Student: How does an antibody grip a site that mixes greasy side chains, glycines and charges? The target is a polymerase beta nucleotidyltransferase domain-containing protein from Methanomassiliicoccaceae archaeon DOK.

Target: MVGAIAAEYGILRVYLFGSRARGDNRPDSDYDFCVKTPKGMGLFKMGGFYGKLEEALGTGIDIVCEESLREDFSRSISKDMRLLYEA

Starting Fv: VH: QVQLVESGGGLVQPGGSLRLSCAASGFTIDSNSMSWVRQAPGKGLEWVSAIDGRDDETYYADSVKGRFTISRDNSKNTLYLQMNSLRAEDTAVYYCARFPSGIPSLMSLDVWGQGTLVTVSS VL: QSALTQPASVSGSPGQSITISCTGTSSDKGRITLVSWYQQHPGKAPKLMIYGASKRASGVSNRFSGSKSGNTASLTISGLQAGDEADYYCSSGFTPDGPFVFGTGTKVEIK

Folding the sequences together gives this model.
């Protein structure tokens, strides 16, 4: 599922955060993921990962990269992050 | 002001070659993935080629693969399309377009040039 | 490489709403994703209207909205105005044939 797709694309780590991680989501809520990508991973390959993940989950997703987080946003999501996959 | 300006279009015979340029201003071209898109007269948009801004991988539509080469020169802030073995069906207005920097909602072309006309005719 | 399927034209009266569909191939491997919509007036370059299936680009009126269900995306234009007369193209961001593909295009006519 998420881990198998992450492995296919060489993703190093996936956290879930937001309402799905807290368990206070609606059935149609977006999934919020924070991911660590291998150094230099191309944007088009990331688009493929996004598309495959969205297809598998059947609902909207958001992806943020660990390396690109603003400090204030990183602190806000760290409280409810759940590790889903680590290579 | 973010802007893309294409040049190098013109009339060329079948089998000929042409190099298109796309000068970028208001951003540095190595910060973004870039694309060429064409539109034959009276027809729809056709994606032609793209270059990924992070890993420099290049991508081509099957109709141009092996004949066209996308490249960029970061020192000139310019994207290129080298077109070889041109055919009548390559006749089109060629647009240069930019993907935004960042992540995955970014498979969209947010800035376009005005286009340059390429006519392939005997 | 298959273009995404759009109706050739859609028409509506001033002030009404219209919807344009965009459908990927019937193959499960050709499903659309990361859908965008572009507006193109005659003689002009396309303009990005919607990205991520439903998000409006900067400066785009809230009369434009997008959605996606299964392998079909939709663009809805409400409060139809003369300036909305143009060609509209969808795109998919990831396809078996490459990172990007356009739809066949739809002419919107105001009657």
């Amino acid at each position: 599922m998420v881990g198998a797709i992450a492995a296919e694309y060489g993703i190093l780590r996936v956290y879930l955060f937001g309402s799905r991680a807290r368990g206070d989501n609606r059935p149609d809520s977006d999934y919020d993921f924070c991911v660590k990508t291998p150094k230099g991973m191309g944007l088009f390959k990331m688009g493929g990962f996004y598309g495959k993940l969205e297809e598998a989950l059947g609902t909207g997703i958001d992806i943020v990269c660990e390396e690109s987080l603003r400090e204030d946003f990183s602190r806000s999501i760290s409280k409810d992050m759940r590790l889903l996959y680590e290579a | 002001q973010v802007q893309l300006v294409e040049s190098g279009g013109g009339l060329v015979q079948p089998g000929g070659s042409l190099r298109l340029s796309c000068a970028a201003s208001g951003f540095t071209i190595d910060s973004n993935s870039m694309s060429w898109v064409r539109q034959a007269p009276g027809k729809g948009l056709e994606w032609v080629s793209a270059i990924d801004g992070r890993d420099d991988e290049t991508y081509y539509a099957d109709s141009v693969k092996g004949r066209f080469t996308i490249s960029r020169d970061n020192s000139k802030n310019t994207l290129y399309l080298q077109m070889n073995s041109l055919r009548a069906e390559d006749t089109a207005v060629y647009y240069c377009a930019r993907f935004p920097s960042g992540i995955p909602s970014l498979m969209s072309l947010d800035v376009w040039g005005q286009g340059t006309l390429v006519t392939v005719s005997s | 490489q298959s273009a995404l399927t759009q109706p050739a034209s859609v028409s509506g009266s001033p002030g009404q709403s219209i919807t344009i569909s965009c459908t990927g191939t019937s193959s499960d491997k050709g499903r659309i994703t990361l859908v965008s919509w572009y507006q193109q007036h005659p003689g002009k370059a396309p303009k990005l209207m919607i990205y991520g299936a439903s998000k409006r680009a900067s400066g785009v009126s809230n009369r434009f909205s997008g959605s996606k269900s299964g392998n079909t995306a939709s663009l809805t234009i409400s409060g139809l105005q003369a300036g909305d007369e143009a060609d509209y193209y969808c795109s998919s961001g990831f396809t078996p044939d490459g990172p990007f593909v356009f739809g066949t295009g739809t002419k919107v006519e105001i009657k």

Tutor: It must repay the cost of displacing water from each. Every structure and outcome here is a prediction, with no experiment behind it. HC and LC mark the antibody's heavy and light chains, unmarked residues are the target's, and numbering is sequential along each chain.

Student: What does HC R54A+P104E+M107L with LC G93F do?

Tutor: Predicted affinity increases, making this the incumbent, the design that later edits build on. LC F93 adds a ring against F44 and G47, and HC L107 reaches L43 as well as F44. HC E104 trades proline's Y50 contact for hydrogen bonds to S68 and the C65 backbone, while HC A54 gives up arginine's bond to the M41 backbone. No single edit can claim the gain.

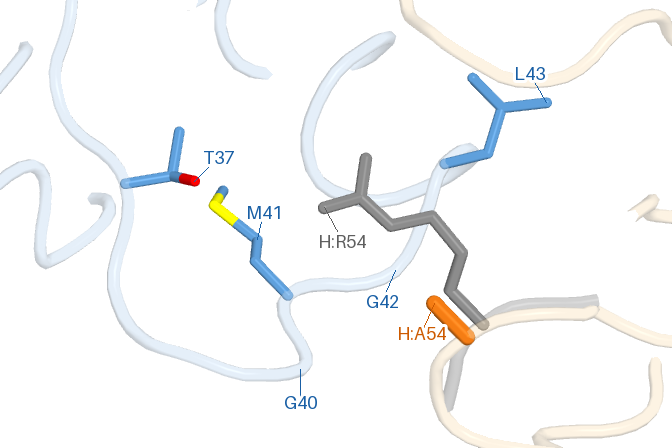
HC R54A, old side chain gray and new orange, with target residues including M41, G42 and L43 in blue. Each close-up shows one of several predicted models, with close polar atoms joined by dashes; some don't hold up in repeat predictions, and the text doesn't count them.

Student: And HC E104D with LC L34Q?

Tutor: Predicted binding is greatly reduced. The shorter HC D104 only grazes C65, apparently unable to reach glutamate's hydrogen-bond partners. Polar LC Q34 keeps Y50 but loses G47.

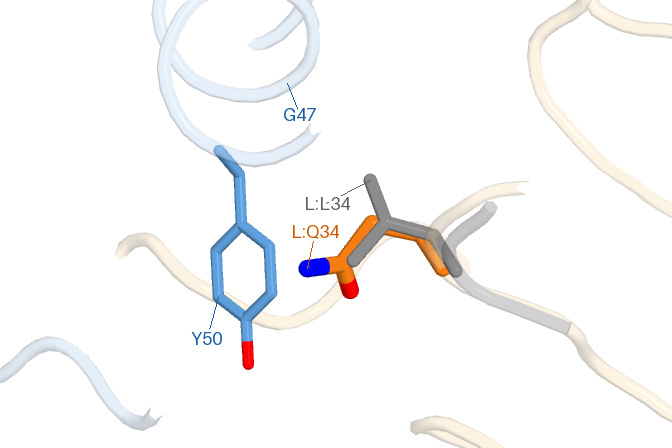
LC L34Q with G47 and Y50.

Student: What about LC F93N alone?

Tutor: Predicted affinity is lower. The ring lies against F44 and G47, whereas asparagine just brushes G47 and G48. Glycine leaves the helix surface open, which probably suits a broad nonpolar side chain.

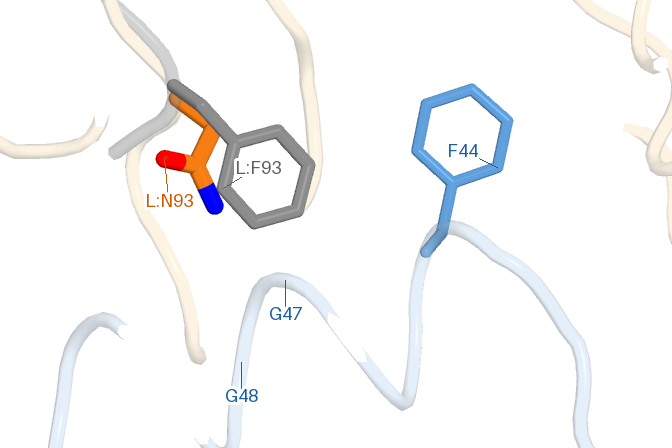
LC F93N with F44, G47 and G48.

Student: How does HC D55L with LC T33Y fare?

Tutor: The modelled interface deteriorates. Leucine cannot make aspartate's salt bridge to K45 or its hydrogen bond to the G42 backbone. LC Y33 stays on G51 but bonds to E55 instead of E54.

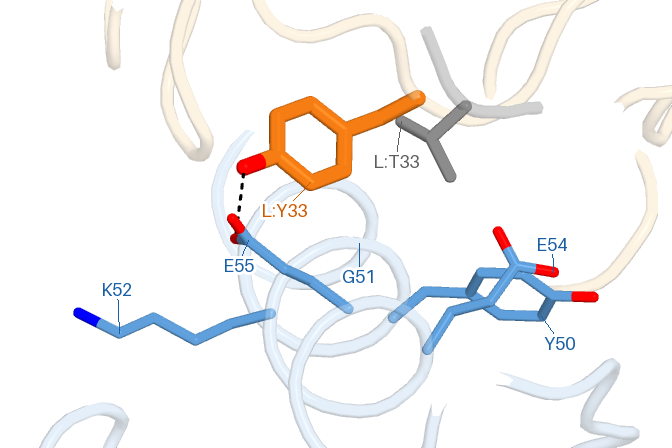
LC T33Y near G51, E54 and E55.

Student: HC A50V+L106I with LC L34E+F93M?

Tutor: Predicted affinity decreases sharply, and the antibody shifts. HC I106 loses Y50, and LC E34 loses both G47 and Y50, perhaps because burying a charge there is costly. LC M93 keeps F44 without G47, while HC V50 still meets F44.

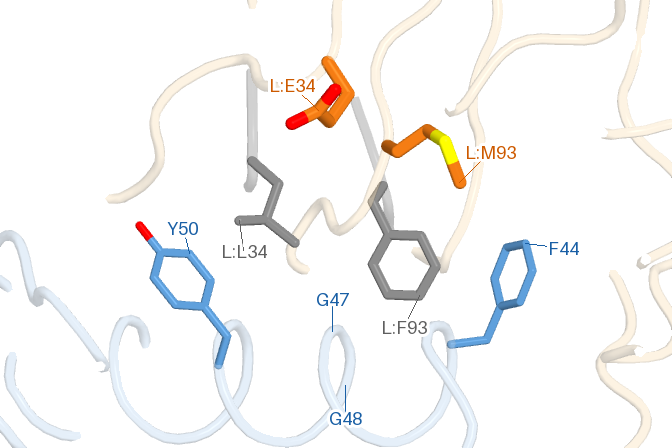
LC L34E+F93M near F44, G47 and Y50.

Student: What happens with LC P99S?

Tutor: Predicted binding is improved, so the edit joins the incumbent. Neither residue touches the target consistently, and the contacts do not explain the gain.

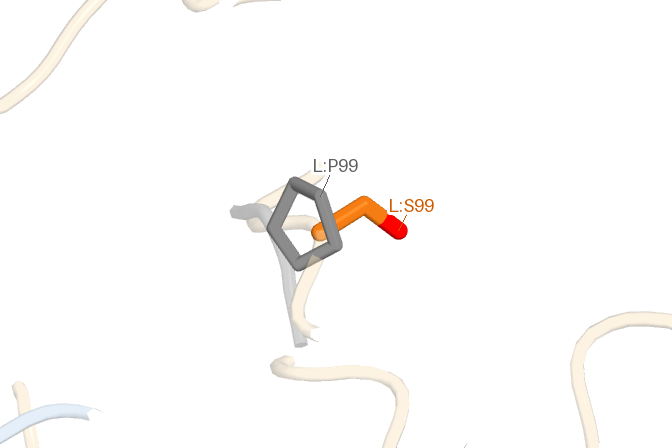
LC P99S in close-up.

Student: And HC S33R+D52N with LC T33I+T95F?

Tutor: Predicted affinity is lower, with a changed binding position. HC R33 gains a bond to the M41 backbone, and LC F95 spreads from G48 along the helix. However, HC N52 bonds to the backbone at G40 instead of F44, and LC I33 cannot hydrogen-bond to E54.

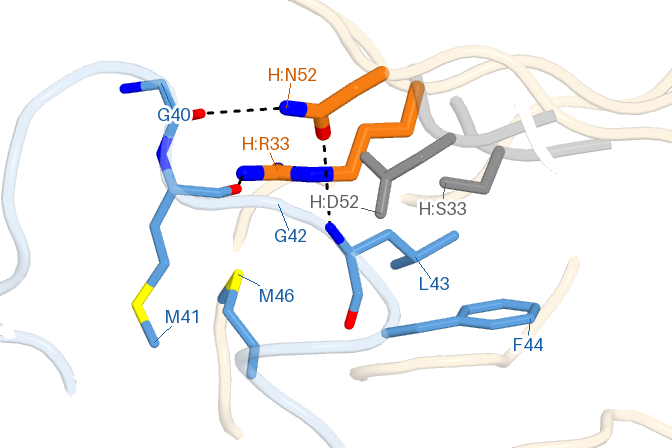
HC S33R+D52N near G40, M41, L43 and F44.

Student: What does HC D52S do by itself?

Tutor: It reduces predicted binding. Aspartate bonds to the backbone of L43 and F44, and serine keeps only L43. The HC D55 salt bridge also goes. A helix begins here, and its exposed amides plausibly favor a carboxylate.

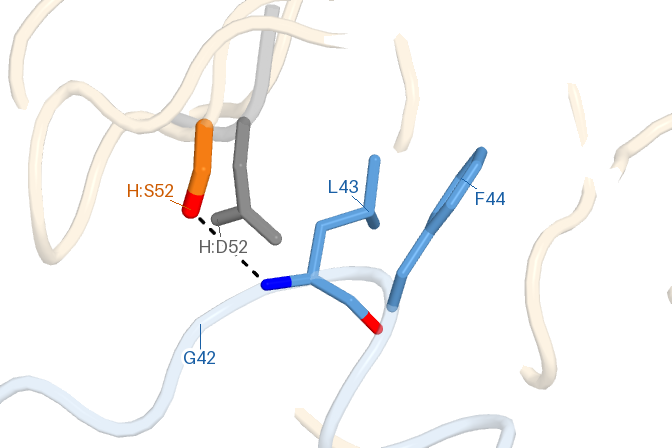
HC D52S with G42, L43 and F44.

Student: How about LC T95V+G98S?

Tutor: The modelled interface improves, and both edits enter the incumbent. Swapping threonine's hydroxyl for a methyl extends contact from G48 to G51, which may suit this glycine-rich face. LC S98 skims F44 as glycine does, though this trial cannot separate the edits.

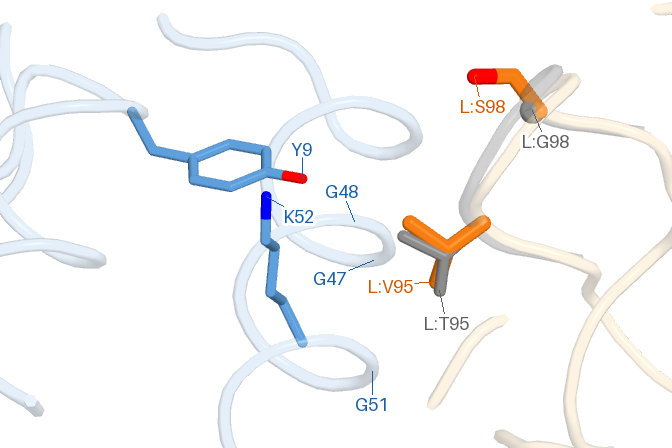
LC T95V+G98S near G47, G48 and G51.

Student: HC P100A+I103K with LC T33A+S54T?

Tutor: Predicted affinity decreases. HC K103 leaves isoleucine's hydrophobic patch of M46, Y50 and I63 for C65, and LC A33 loses the E54 hydrogen bond. HC A100 remains marginal at L43, and LC T54 stays off the target.

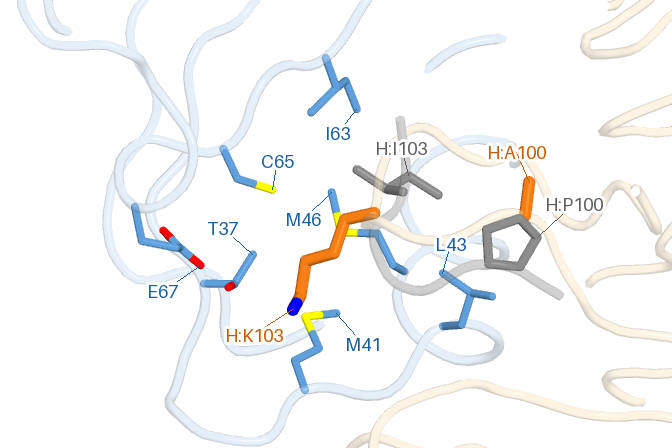
HC P100A+I103K near L43, M46, I63 and C65.

Student: What comes of HC S33I+I103V+L107N with LC F93Y?

Tutor: The modelled interface deteriorates badly. Polar HC N107 loses L43 and F44, as does HC F99, suggesting a disrupted hydrophobic core even though HC I33 now reaches both. HC V103 keeps isoleucine's partners, and LC Y93 exchanges packing against F44 for a bond to its backbone.

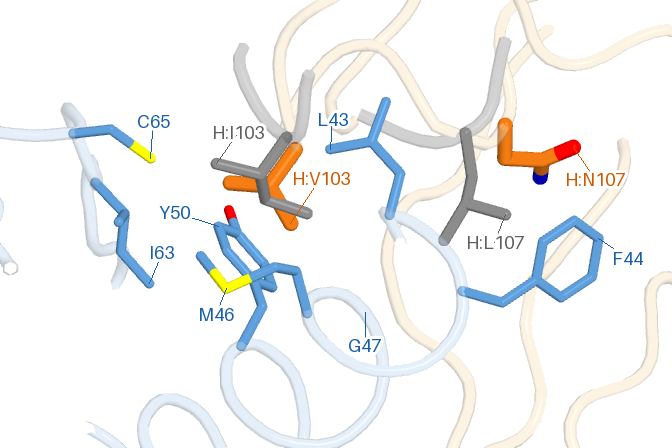
HC I103V+L107N near L43, F44, M46 and Y50.

Student: And HC F99L+P100I?

Tutor: Predicted binding is reduced. HC L99 holds L43 but lacks the ring's contact with F44, while HC I100 still only grazes L43. HC E104 loses its hydrogen bonds too, so the loop may have rearranged.

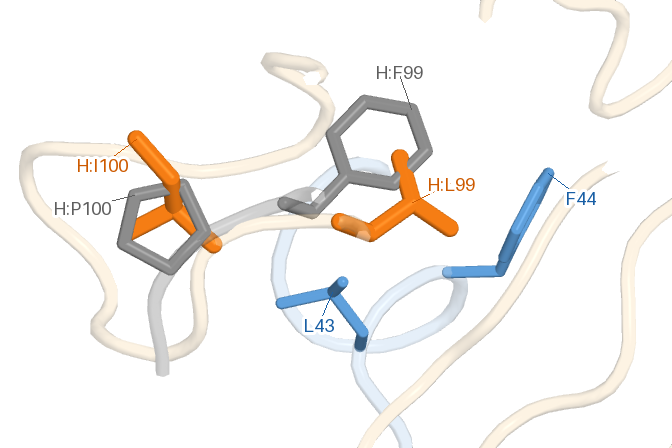
HC F99L+P100I with L43 and F44.

Student: What about HC D52W+L106Y?

Tutor: Predicted affinity is much lower. Tryptophan adds contact with M41 and M46 but forfeits the backbone bonds to L43 and F44, and HC D55 loses G42. HC Y106 keeps Y50 and bonds to the I63 backbone. The additions apparently cannot replace the lost polar grip.

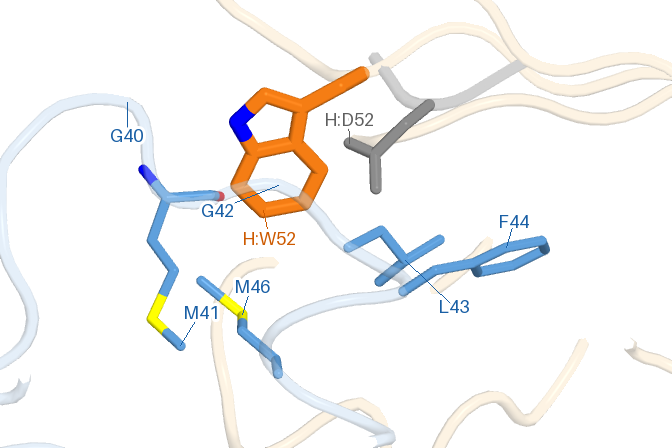
HC D52W near M41, G42, L43 and F44.

Student: LC F94A?

Tutor: Predicted affinity decreases. Neither side chain has a lasting target contact, yet HC L107 loses F44 and LC T33 loses G51. The ring might support the surrounding loops.

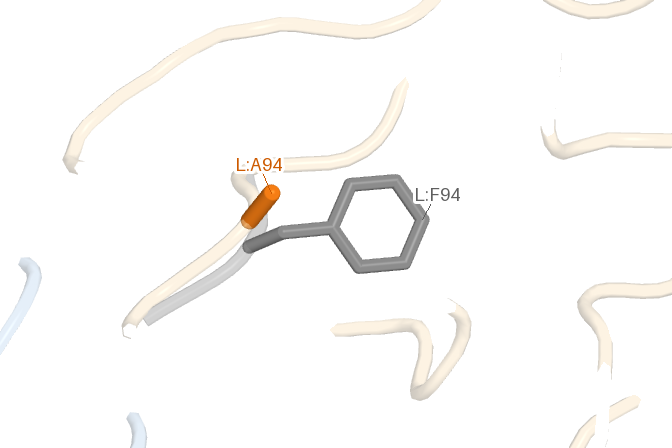
LC F94A in close-up.

Student: How does HC S33D do?

Tutor: The modelled interface deteriorates. Serine hardly reaches L43, whereas aspartate rests against it and bonds to its backbone. But HC D52 loses its bond to F44, so the acids may be competing for the same helix end.

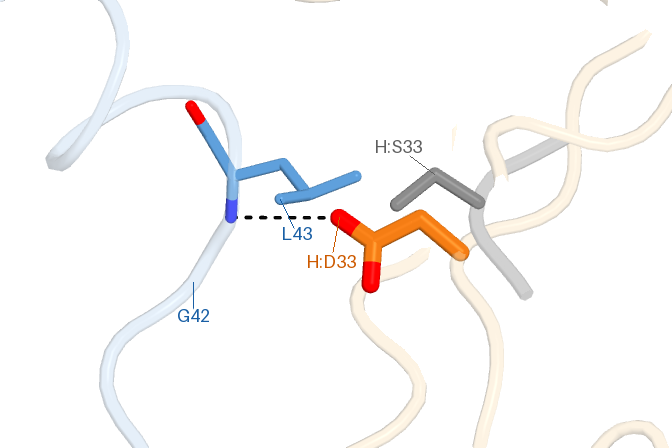
HC S33D with G42 and L43.

Student: And HC I29F+S101N?

Tutor: Predicted binding is essentially unchanged, and the incumbent stays. Neither position engages the target steadily, before or after.

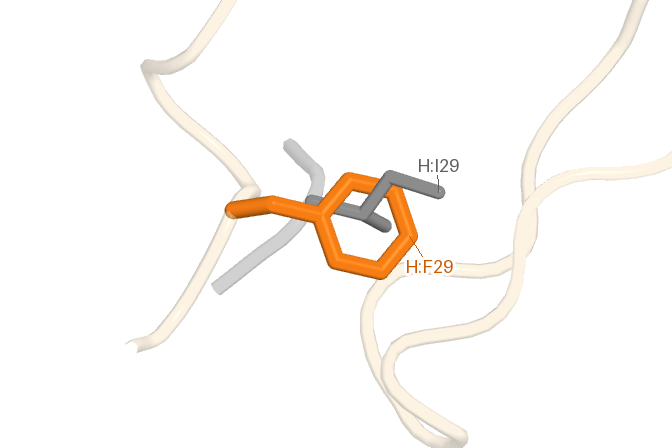
HC I29F in close-up.

Student: What about HC A54G+L107F with LC F93S+S98G?

Tutor: Predicted affinity decreases steeply. LC S93 loses F44 and G47, echoing the asparagine trial. HC F107 adds G47, but HC F99 loses F44 and HC D55 loses G42. The new glycines, like the residues they replace, make only glancing contact.

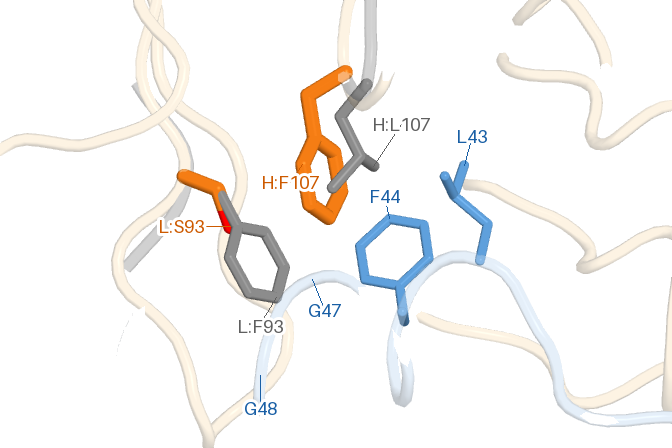
HC L107F and LC F93S near L43, F44 and G47.

Student: Which design comes out best?

Tutor: The incumbent carrying HC R54A+P104E+M107L and LC G93F+T95V+G98S+P99S. Its predicted affinity is far higher than the starting design's, and its interface is modelled with confidence.

Final Fv: VH: QVQLVESGGGLVQPGGSLRLSCAASGFTIDSNSMSWVRQAPGKGLEWVSAIDGADDETYYADSVKGRFTISRDNSKNTLYLQMNSLRAEDTAVYYCARFPSGIESLLSLDVWGQGTLVTVSS VL: QSALTQPASVSGSPGQSITISCTGTSSDKGRITLVSWYQQHPGKAPKLMIYGASKRASGVSNRFSGSKSGNTASLTISGLQAGDEADYYCSSFFVPDSSFVFGTGTKVEIK

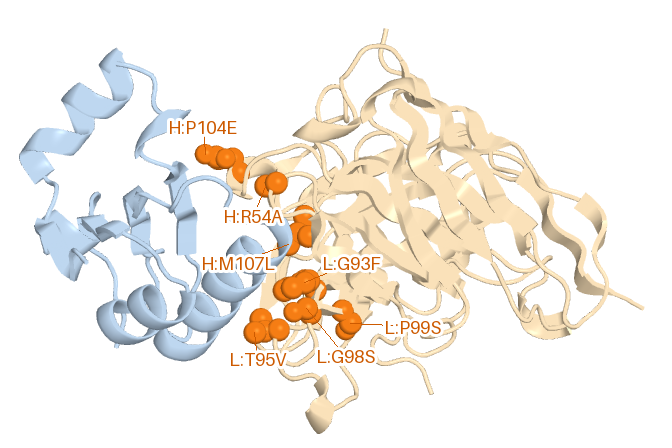
The whole final complex, target pale blue and binder pale orange, with side chains that differ from the start as orange spheres.

Student: So what does this target want from a binder?

Tutor: The predictions favor a nonpolar center. HC F99 and HC L107 cover L43 and F44, with HC A50 and HC Y59 also against F44. LC F93, LC L34 and LC V95 lie over the helix glycines, and HC I103 and HC L106 meet Y50.

Around that, they favor precisely placed polar groups: HC D52 at the helix start, HC D55 by G42 and K45, the long HC E104 reaching C65 and S68, and the LC T33 hydroxyl at E54.

They disfavor polar replacements in the center, a shorter acid at HC 104, an extra acid at HC 33, and removing HC D52 or the LC F94 ring. The evidence is clearest where edits come singly, as at HC 52 and LC 93, and preferences drawn from combined edits remain tentative.